The surface covered by the binder is a shallow patch built mostly from loops, on flavodoxin from a Paceibacterota bacterium. Flavodoxins are small electron carriers that hold a flavin cofactor. One edge of the patch is the loop T9 to T14, rich in hydroxyl groups. Next to it runs the stretch S57 to D60, where W59 offers a broad aromatic face. Across from these lies the segment C92 to C101, with the acid D94 and the ring of Y97, and further out sit G127 and Y128. A short helix carrying S66, D67 and D70 closes the other side.

Target, flavodoxin: MKNLLIYGTLTGNTENVAQQIKTLVEESAKELEIKNINQTSIADISAVENLLIVASSTWDDGLPCSDMADFLEESAQDLPDLAGKKLAFFGCGDSNYVQFCKAVDILEETFTKKGGEKICNSLKIDGYVEDEGNQEKIKNFAKEITQSL

The binder is a 94-residue minibinder. Its first strand, the loop after it and its second strand lie over the middle of the patch, while a later loop and the third helix reach the edges.

Binder, starting design: MEELVEYLKKLHEESKGMSPKEALAYVREKVKRDASGWTAYISADQETNSNVLLFEKGDIAYAIFLNYNKDTVTGIELKDPEEIEAYRKQLNPV

Predicted complex (target, then binder):
Amino acid sequence: MKNLLIYGTLTGNTENVAQQIKTLVEESAKELEIKNINQTSIADISAVENLLIVASSTWDDGLPCSDMADFLEESAQDLPDLAGKKLAFFGCGDSNYVQFCKAVDILEETFTKKGGEKICNSLKIDGYVEDEGNQEKIKNFAKEITQSL
Amino acid sequence: MEELVEYLKKLHEESKGMSPKEALAYVREKVKRDASGWTAYISADQETNSNVLLFEKGDIAYAIFLNYNKDTVTGIELKDPEEIEAYRKQLNPV
Repeated sequence: MKNLLIYGTLTGNTENVAQQIKTLVEESAKELEIKNINQTSIADISAVENLLIVASSTWDDGLPCSDMADFLEESAQDLPDLAGKKLAFFGCGDSNYVQFCKAVDILEETFTKKGGEKICNSLKIDGYVEDEGNQEKIKNFAKEITQSL
Repeated sequence: MEELVEYLKKLHEESKGMSPKEALAYVREKVKRDASGWTAYISADQETNSNVLLFEKGDIAYAIFLNYNKDTVTGIELKDPEEIEAYRKQLNPV
């Protein structure tokens, strides 16, 4: 597969955003496969040829959802060398929390340490996914990604 | 589940206007005191601005969501053991 989006969420907003990004990318005649992190293997990540998007919701202590946290603790050491591959990151949170979207920062650090190149600013959704401002951010993020495919 | 949802609607109303940290502590303390007979778990989810709870008794498992952005309290019954474990792993014992 050329392009993969892996995401972690328990309550679903980050998955909603992932689906919107996939739709927008495919409207531009590009391919993007989406997988929940709890159904993603190291082999799936190793098969990525071009772009890896990594996403997670953030919880009150600033950590990713538990499925993503488990992957980071148990499997991230087995991540392949990502040199030559493109990276992008996003997640949903709420700025009422002190550690707003901290999970996104954790993902950035973990995956860029493996050699990939972050191709755009990370998307941090604040509050309602359906708000006009957040919808514009999602569209702009997908546009930047599509331009790099 | 209707009784738990009605009880939690009261706590949700009482915790509006608190910071997320204060609301979580408030709800946790009340549930610990008032929901005897249930094994309960709670944490706060930024992505929905919600206190998320899991209640277990025997084979029964309920997930209940106190959403401060949508101003709702909703509940679902969980029947898939993998889904129940996902909540249990994410949340902290009350």

Every structure and every verdict on binding here was computed; nothing was measured at the bench. Each trial placed one mutation on the baseline, meaning the best design so far. A mutation with a predicted gain became part of the baseline, and any other was dropped.

Trial 1 tested A44V, in the binder's first strand, and the result was a predicted loss. In the baseline, A44 paired backbone to backbone with the target's D60 and touched D60 and Y97. V44 kept all of this, so the contacts do not explain the drop. Valine is bulkier than alanine, and the space here may have been too tight for it. The baseline kept A44.

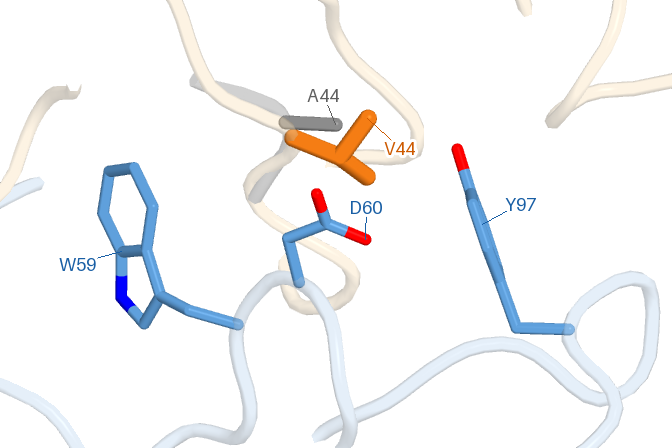
A44V on the binder, with the target's W59, D60 and Y97; the old side chain is gray, the new one orange and the target's residues blue. Only one of the repeated predictions is pictured each time, with dashes for its possible hydrogen bonds; the description keeps to bonds found in a majority of the models.

In trial 2 the mutation was S50Y, in the second strand, and it brought a large predicted loss. S50 had been a minor neighbor of the target's Y97, making only slight contact. The model could not place Y50 with any confidence, so its contacts cannot be read. A likely reason is size, since tyrosine is far larger than serine. S50 stayed.

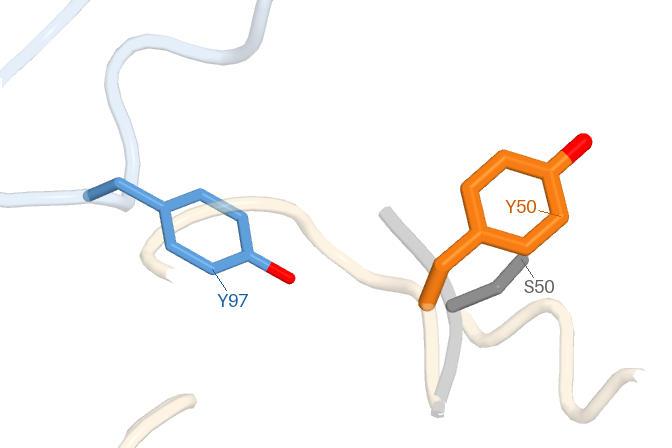
S50Y on the binder, laid onto the earlier design's pose, with the target's Y97.

Trial 3 replaced an acid at the end of the first strand with a greasy side chain, D45I, for a predicted loss. D45 had hydrogen-bonded to the target's T11 while resting against T11 and W59. I45 kept only W59. Nearby, the binder's Q46 lost a bond to the backbone of D94, and E47 lost bonds to T9 and N13. Isoleucine's side chain cannot hydrogen-bond, which probably cost the design its hold on T11. D45 was retained.

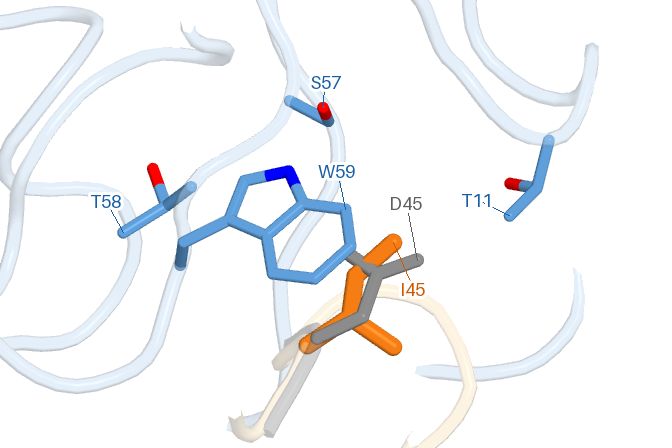
D45I on the binder, with the target's T11, S57, T58 and W59.

Trial 4 turned to the loop after that strand with Q46T, and again the outcome was a predicted loss. Q46 was a hub: its side chain bonded to the backbone of the target's W59, D94, Q99 and C101, while its own backbone paired with T58. T46 kept the T58 pairing, added a backbone pairing with D94 and bonded to the backbone of T58, but those four side-chain bonds and the contact with G93 were gone. Threonine is probably too short to reach them. The baseline was unchanged.

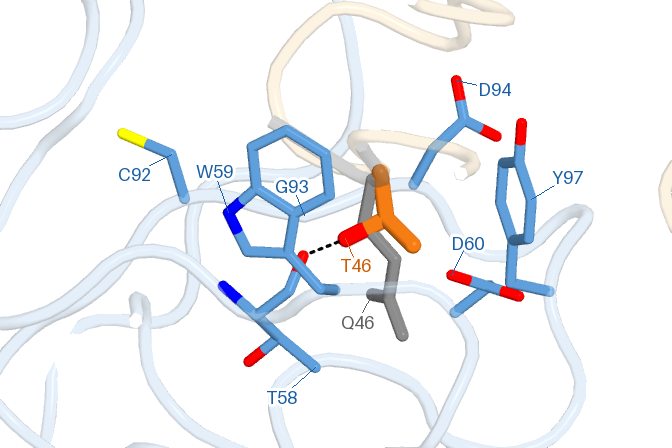
Q46T on the binder, with the target's T58, W59, D60, C92, G93, D94 and Y97.

Trial 5 went the other way in size at the same position, with Q46W, and the predicted loss was large. W46 lay against T58, W59, D60 and Y97 of the target, and its side chain bonded to the backbone of D60. Its backbone also gained a pairing with D94. Still, glutamine's four side-chain bonds to the target's backbone were lost. Around it, the binder's N49 gained a bond to D94, but P20 and A44 lost touch with Y97, and E47 lost its bond to T9. Tryptophan's large ring seems a poor stand-in for glutamine's polar amide. Q46 remained.

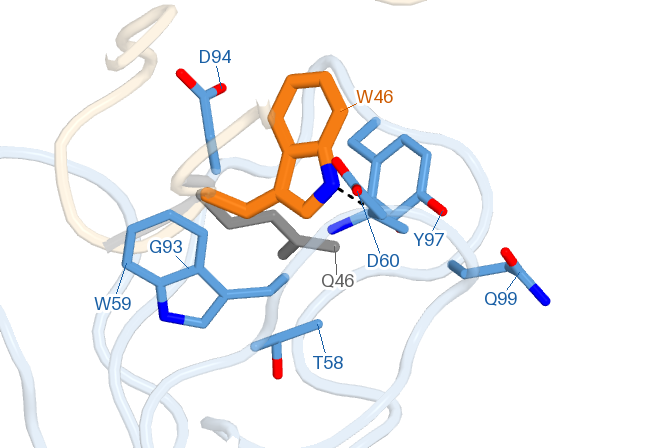
Q46W on the binder, with the target's T58, W59, D60, G93, D94, Y97 and Q99.

A44R was the mutation in trial 6, and it gave a large predicted loss. R44 held on to the pairing with the target's D60 and the contacts with D60 and Y97, and even added a hydrogen bond to Y97. Elsewhere, the binder's P20 lost its contact with N96, and N49 no longer rested against Y97. The long side chain may have crowded its neighbors, which one new bond did not offset. A44 stayed in the baseline.

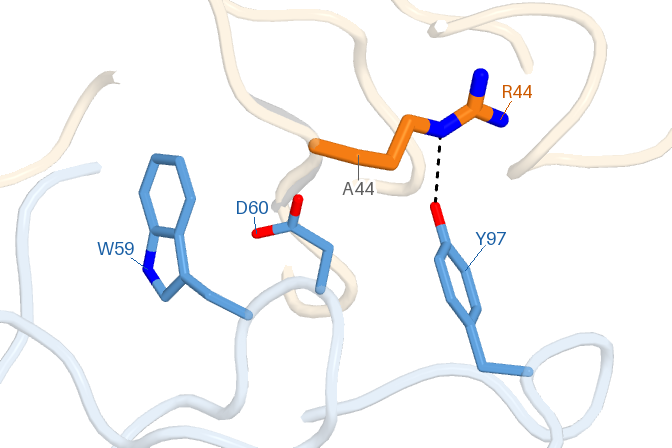
A44R on the binder, with the target's W59, D60 and Y97.

Trial 7 moved to the second strand with N49I, where the model returned a large predicted loss. N49 had touched the target's D94 and Y97 and hydrogen-bonded to Y97. I49 kept only the contact with D94, and the binder's N69 lost its own bond to D94. A nonpolar side chain has no way to replace the bond to Y97, the likeliest reason for the drop. N49 was kept.

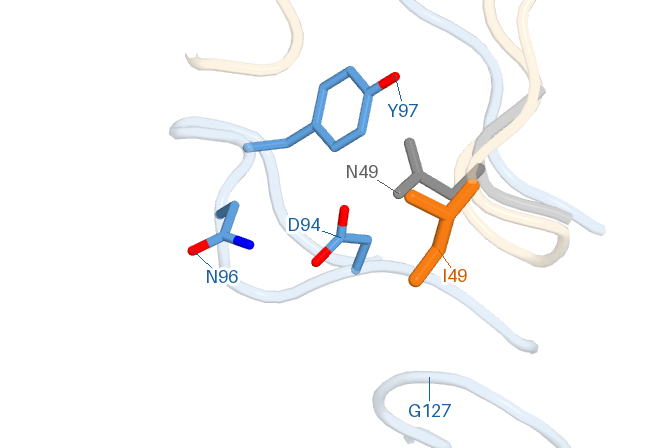
N49I on the binder, with the target's D94, N96, Y97 and G127.

Trial 8 returned to the first strand with A44H, and a large predicted loss followed. H44 still paired with the target's D60 through its backbone and touched Y97. The damage appeared beside it: the binder's N49 lost both its bond to Y97 and its contact there, and N69 lost its bond to D94. As with valine and arginine, the new side chain was larger than alanine, and bulk is the simplest suspect. The baseline went forward with A44.

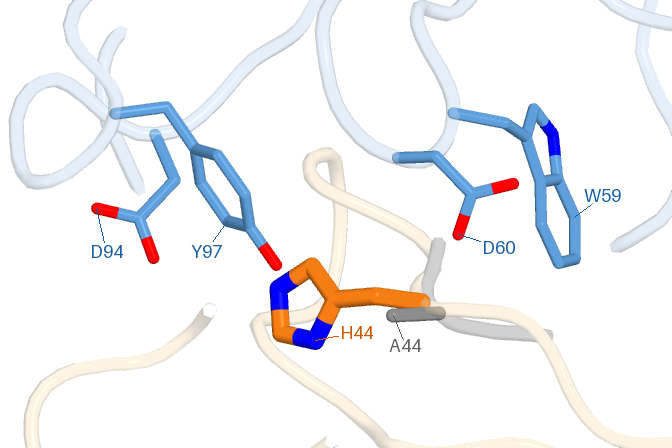
A44H on the binder, with the target's W59, D60, D94 and Y97.

In trial 9 the mutation was Y87F, on the third helix, and it produced a predicted gain. Y87 had rested against the target's L10, and F87 did the same, so the listed contacts show no difference. The change removed only a hydroxyl group, which had made no listed bond to the target. A less polar ring may simply suit a leucine better. F87 joined the baseline.

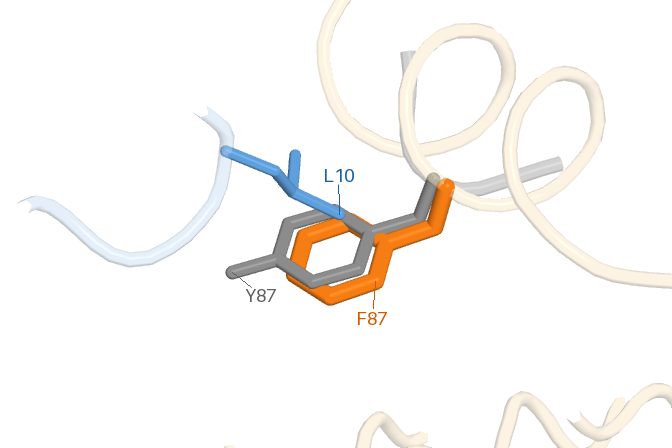
Y87F on the binder, with the target's L10.

Trial 10 kept the amide but lengthened the side chain, N49Q, and ended in a predicted loss. Q49 still touched the target's D94, but it lost both the contact and the hydrogen bond with Y97, reaching G127 and Y128 instead. The binder's T48 also gained a contact with T11. The longer side chain probably overshot the position that suited Y97. N49 therefore stayed, alongside F87.

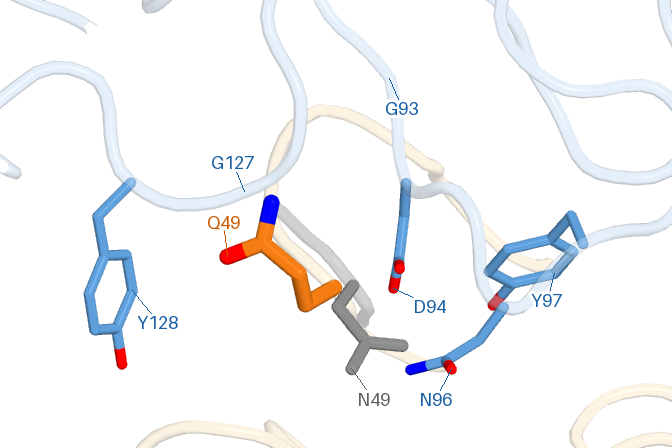
N49Q on the binder, with the target's G93, D94, N96, Y97, G127 and Y128.

For trial 11, Q46F put another aromatic ring at the hub, with a large predicted loss. Q46 had bonded widely to the target's backbone, as described above, but the model gave no trustworthy placement for F46. What replaced those bonds is therefore unknown. Phenylalanine's side chain cannot form ordinary hydrogen bonds, so it could not have taken over glutamine's role. Q46 was kept.

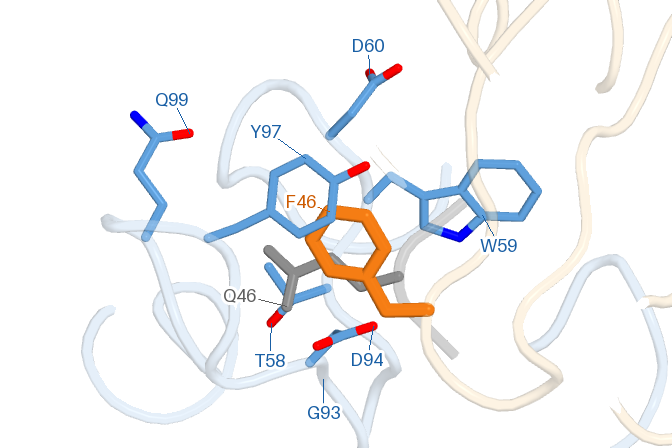
Q46F on the binder, with the target's T58, W59, D60, G93, D94, Y97 and Q99.

Trial 12 tried N69I, in the loop before the third helix, and the verdict was a predicted loss. N69 had hydrogen-bonded to the target's D94, whereas I69 came only lightly against it. The binder's N49 switched its bond from Y97 to D94 and lost contact with Y97, while Q46 gained a contact with D94 and T48 one with T11. A nonpolar side chain is a weak partner for an acid, which probably counted against it. N69 stayed for the moment.

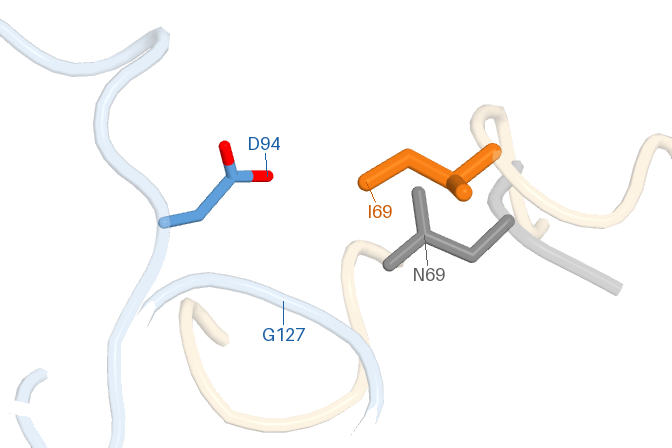
N69I on the binder, with the target's D94 and G127.

Trial 13 cut a side chain on the third helix down to a stub, Q90A, and the predicted loss was large. Q90 had lain against the target's L10, W59, C65 and S66 and bonded to the backbone of S66. A90 only grazed L10, W59 and S66, and the bond was gone. A new bond from the binder's E47 to the backbone of T11 did not make up for it. Alanine is likely too small, and has no polar group in its side chain, to do glutamine's job. The baseline held on to Q90.

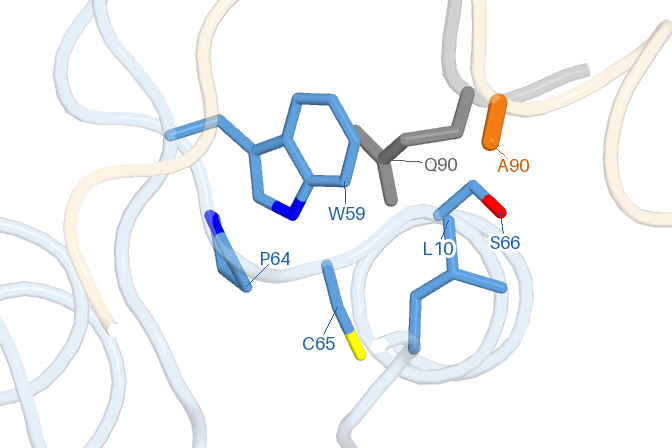
Q90A on the binder, with the target's L10, W59, P64, C65 and S66.

N69R, in trial 14, went back to the loop position and yielded a predicted gain. Where N69 had made one hydrogen bond to the target's D94, R69 formed a salt bridge with it, bonded to the backbone of G93, and lay against G127 and Y128. The backbone of R69 also bonded to Y128. Arginine's positive charge suits an acid, and its length probably helped it reach the neighbors. The baseline now carried both F87 and R69.

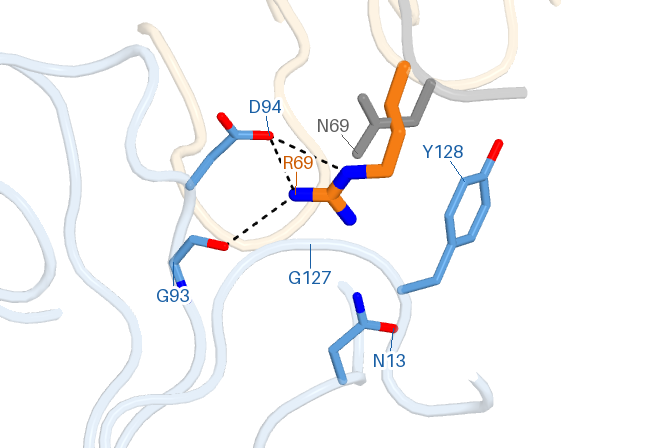
N69R on the binder, with the target's N13, G93, D94, G127 and Y128.

Trial 15 replaced an acid in the loop after the first strand, E47L, and a large predicted loss resulted. E47's side chain had bonded to the target's T9, T11 and T14 and to the backbone of G12, N13 and T14. L47 still touched N13, S57 and C92, but all of those bonds disappeared, as did one from the residue's backbone to N13. The binder's S43 lost its bond to D60, and D45 its bond to T11. Leucine fills similar space but cannot hydrogen-bond through its side chain, which fits the drop. E47 stayed.

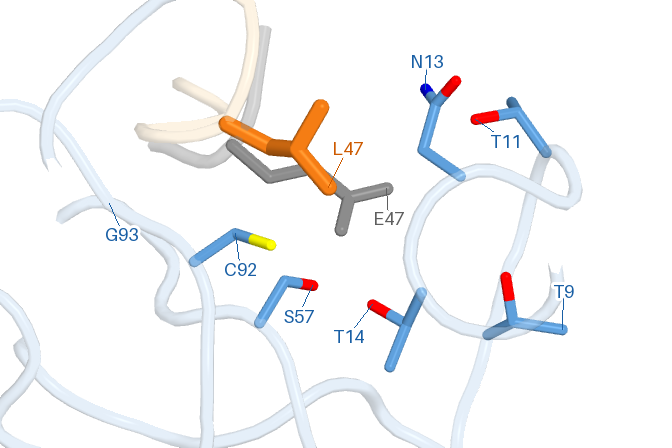
E47L on the binder, with the target's T9, T11, N13, T14, S57, C92 and G93.

Trial 16 tested K89N, on the third helix, and there was no clear predicted gain or loss. K89 had formed salt bridges with the target's D67 and D70 and touched S66 and D70. N89 kept only a slight contact with S66. Losing two salt bridges might be expected to hurt, yet it hardly registered, and the contacts do not say why. Such bonds may count for little at an exposed edge. K89 remained.

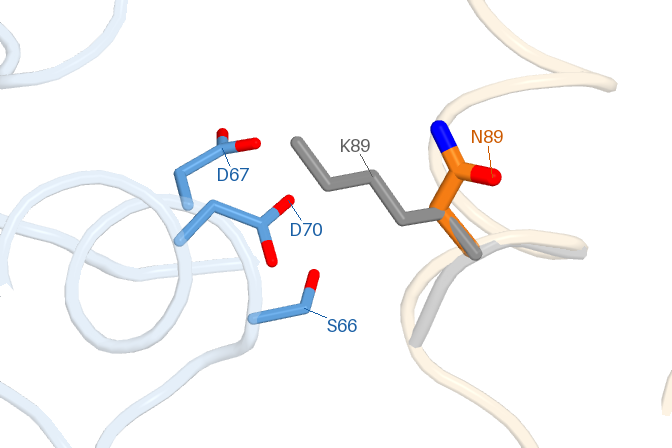
K89N on the binder, with the target's S66, D67 and D70.

The best design overall was the baseline left after trial 14, the starting design plus Y87F and N69R. Against the start, it showed a large predicted gain.

Binder, final design: MEELVEYLKKLHEESKGMSPKEALAYVREKVKRDASGWTAYISADQETNSNVLLFEKGDIAYAIFLNYRKDTVTGIELKDPEEIEAFRKQLNPV

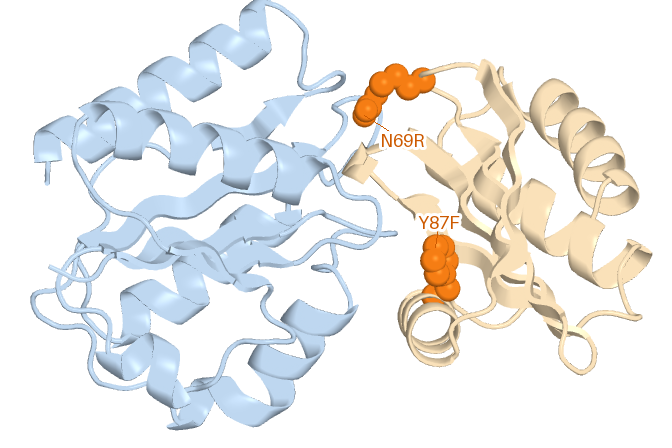
The whole final complex, with the target in pale blue, the binder in pale orange, and the side chains that differ from the start, F87 and R69, as orange spheres.

What this target wants, as far as the predictions show, is a binder with well-placed polar groups at its center. They favor glutamine at position 46, where its side chain can bond to the target's exposed backbone around D94, Q99 and C101; a shorter side chain and two aromatic ones all fared worse. Position 47 favors an acid that can bond to the hydroxyl-rich loop from T9 to T14, and position 45 favors one that can bond to T11, though only one replacement was tried at each. Position 49 favors asparagine, whose contact with Y97 was lost with both a greasy and a longer side chain.

Space matters as well. Position 44 favors a small residue, since valine, arginine and histidine all brought predicted losses, even where the backbone pairing with D60 survived. Tyrosine at position 50 also fared badly, though its unclear placement leaves the reason open.

At the edges, position 69 favors a long, positively charged side chain facing D94, and not a nonpolar one. Position 87 favors a plain aromatic ring against L10, and position 90 favors glutamine over a small stub. Position 89 looks tolerant, as lysine and asparagine came out about level. The predictions therefore advise against trading a bonded polar side chain for a greasy one in the center, or adding bulk where the strand lies close. They also warn against judging a mutation by its contacts alone: A44V kept its contacts and lost ground, while K89N gave up salt bridges at little predicted cost.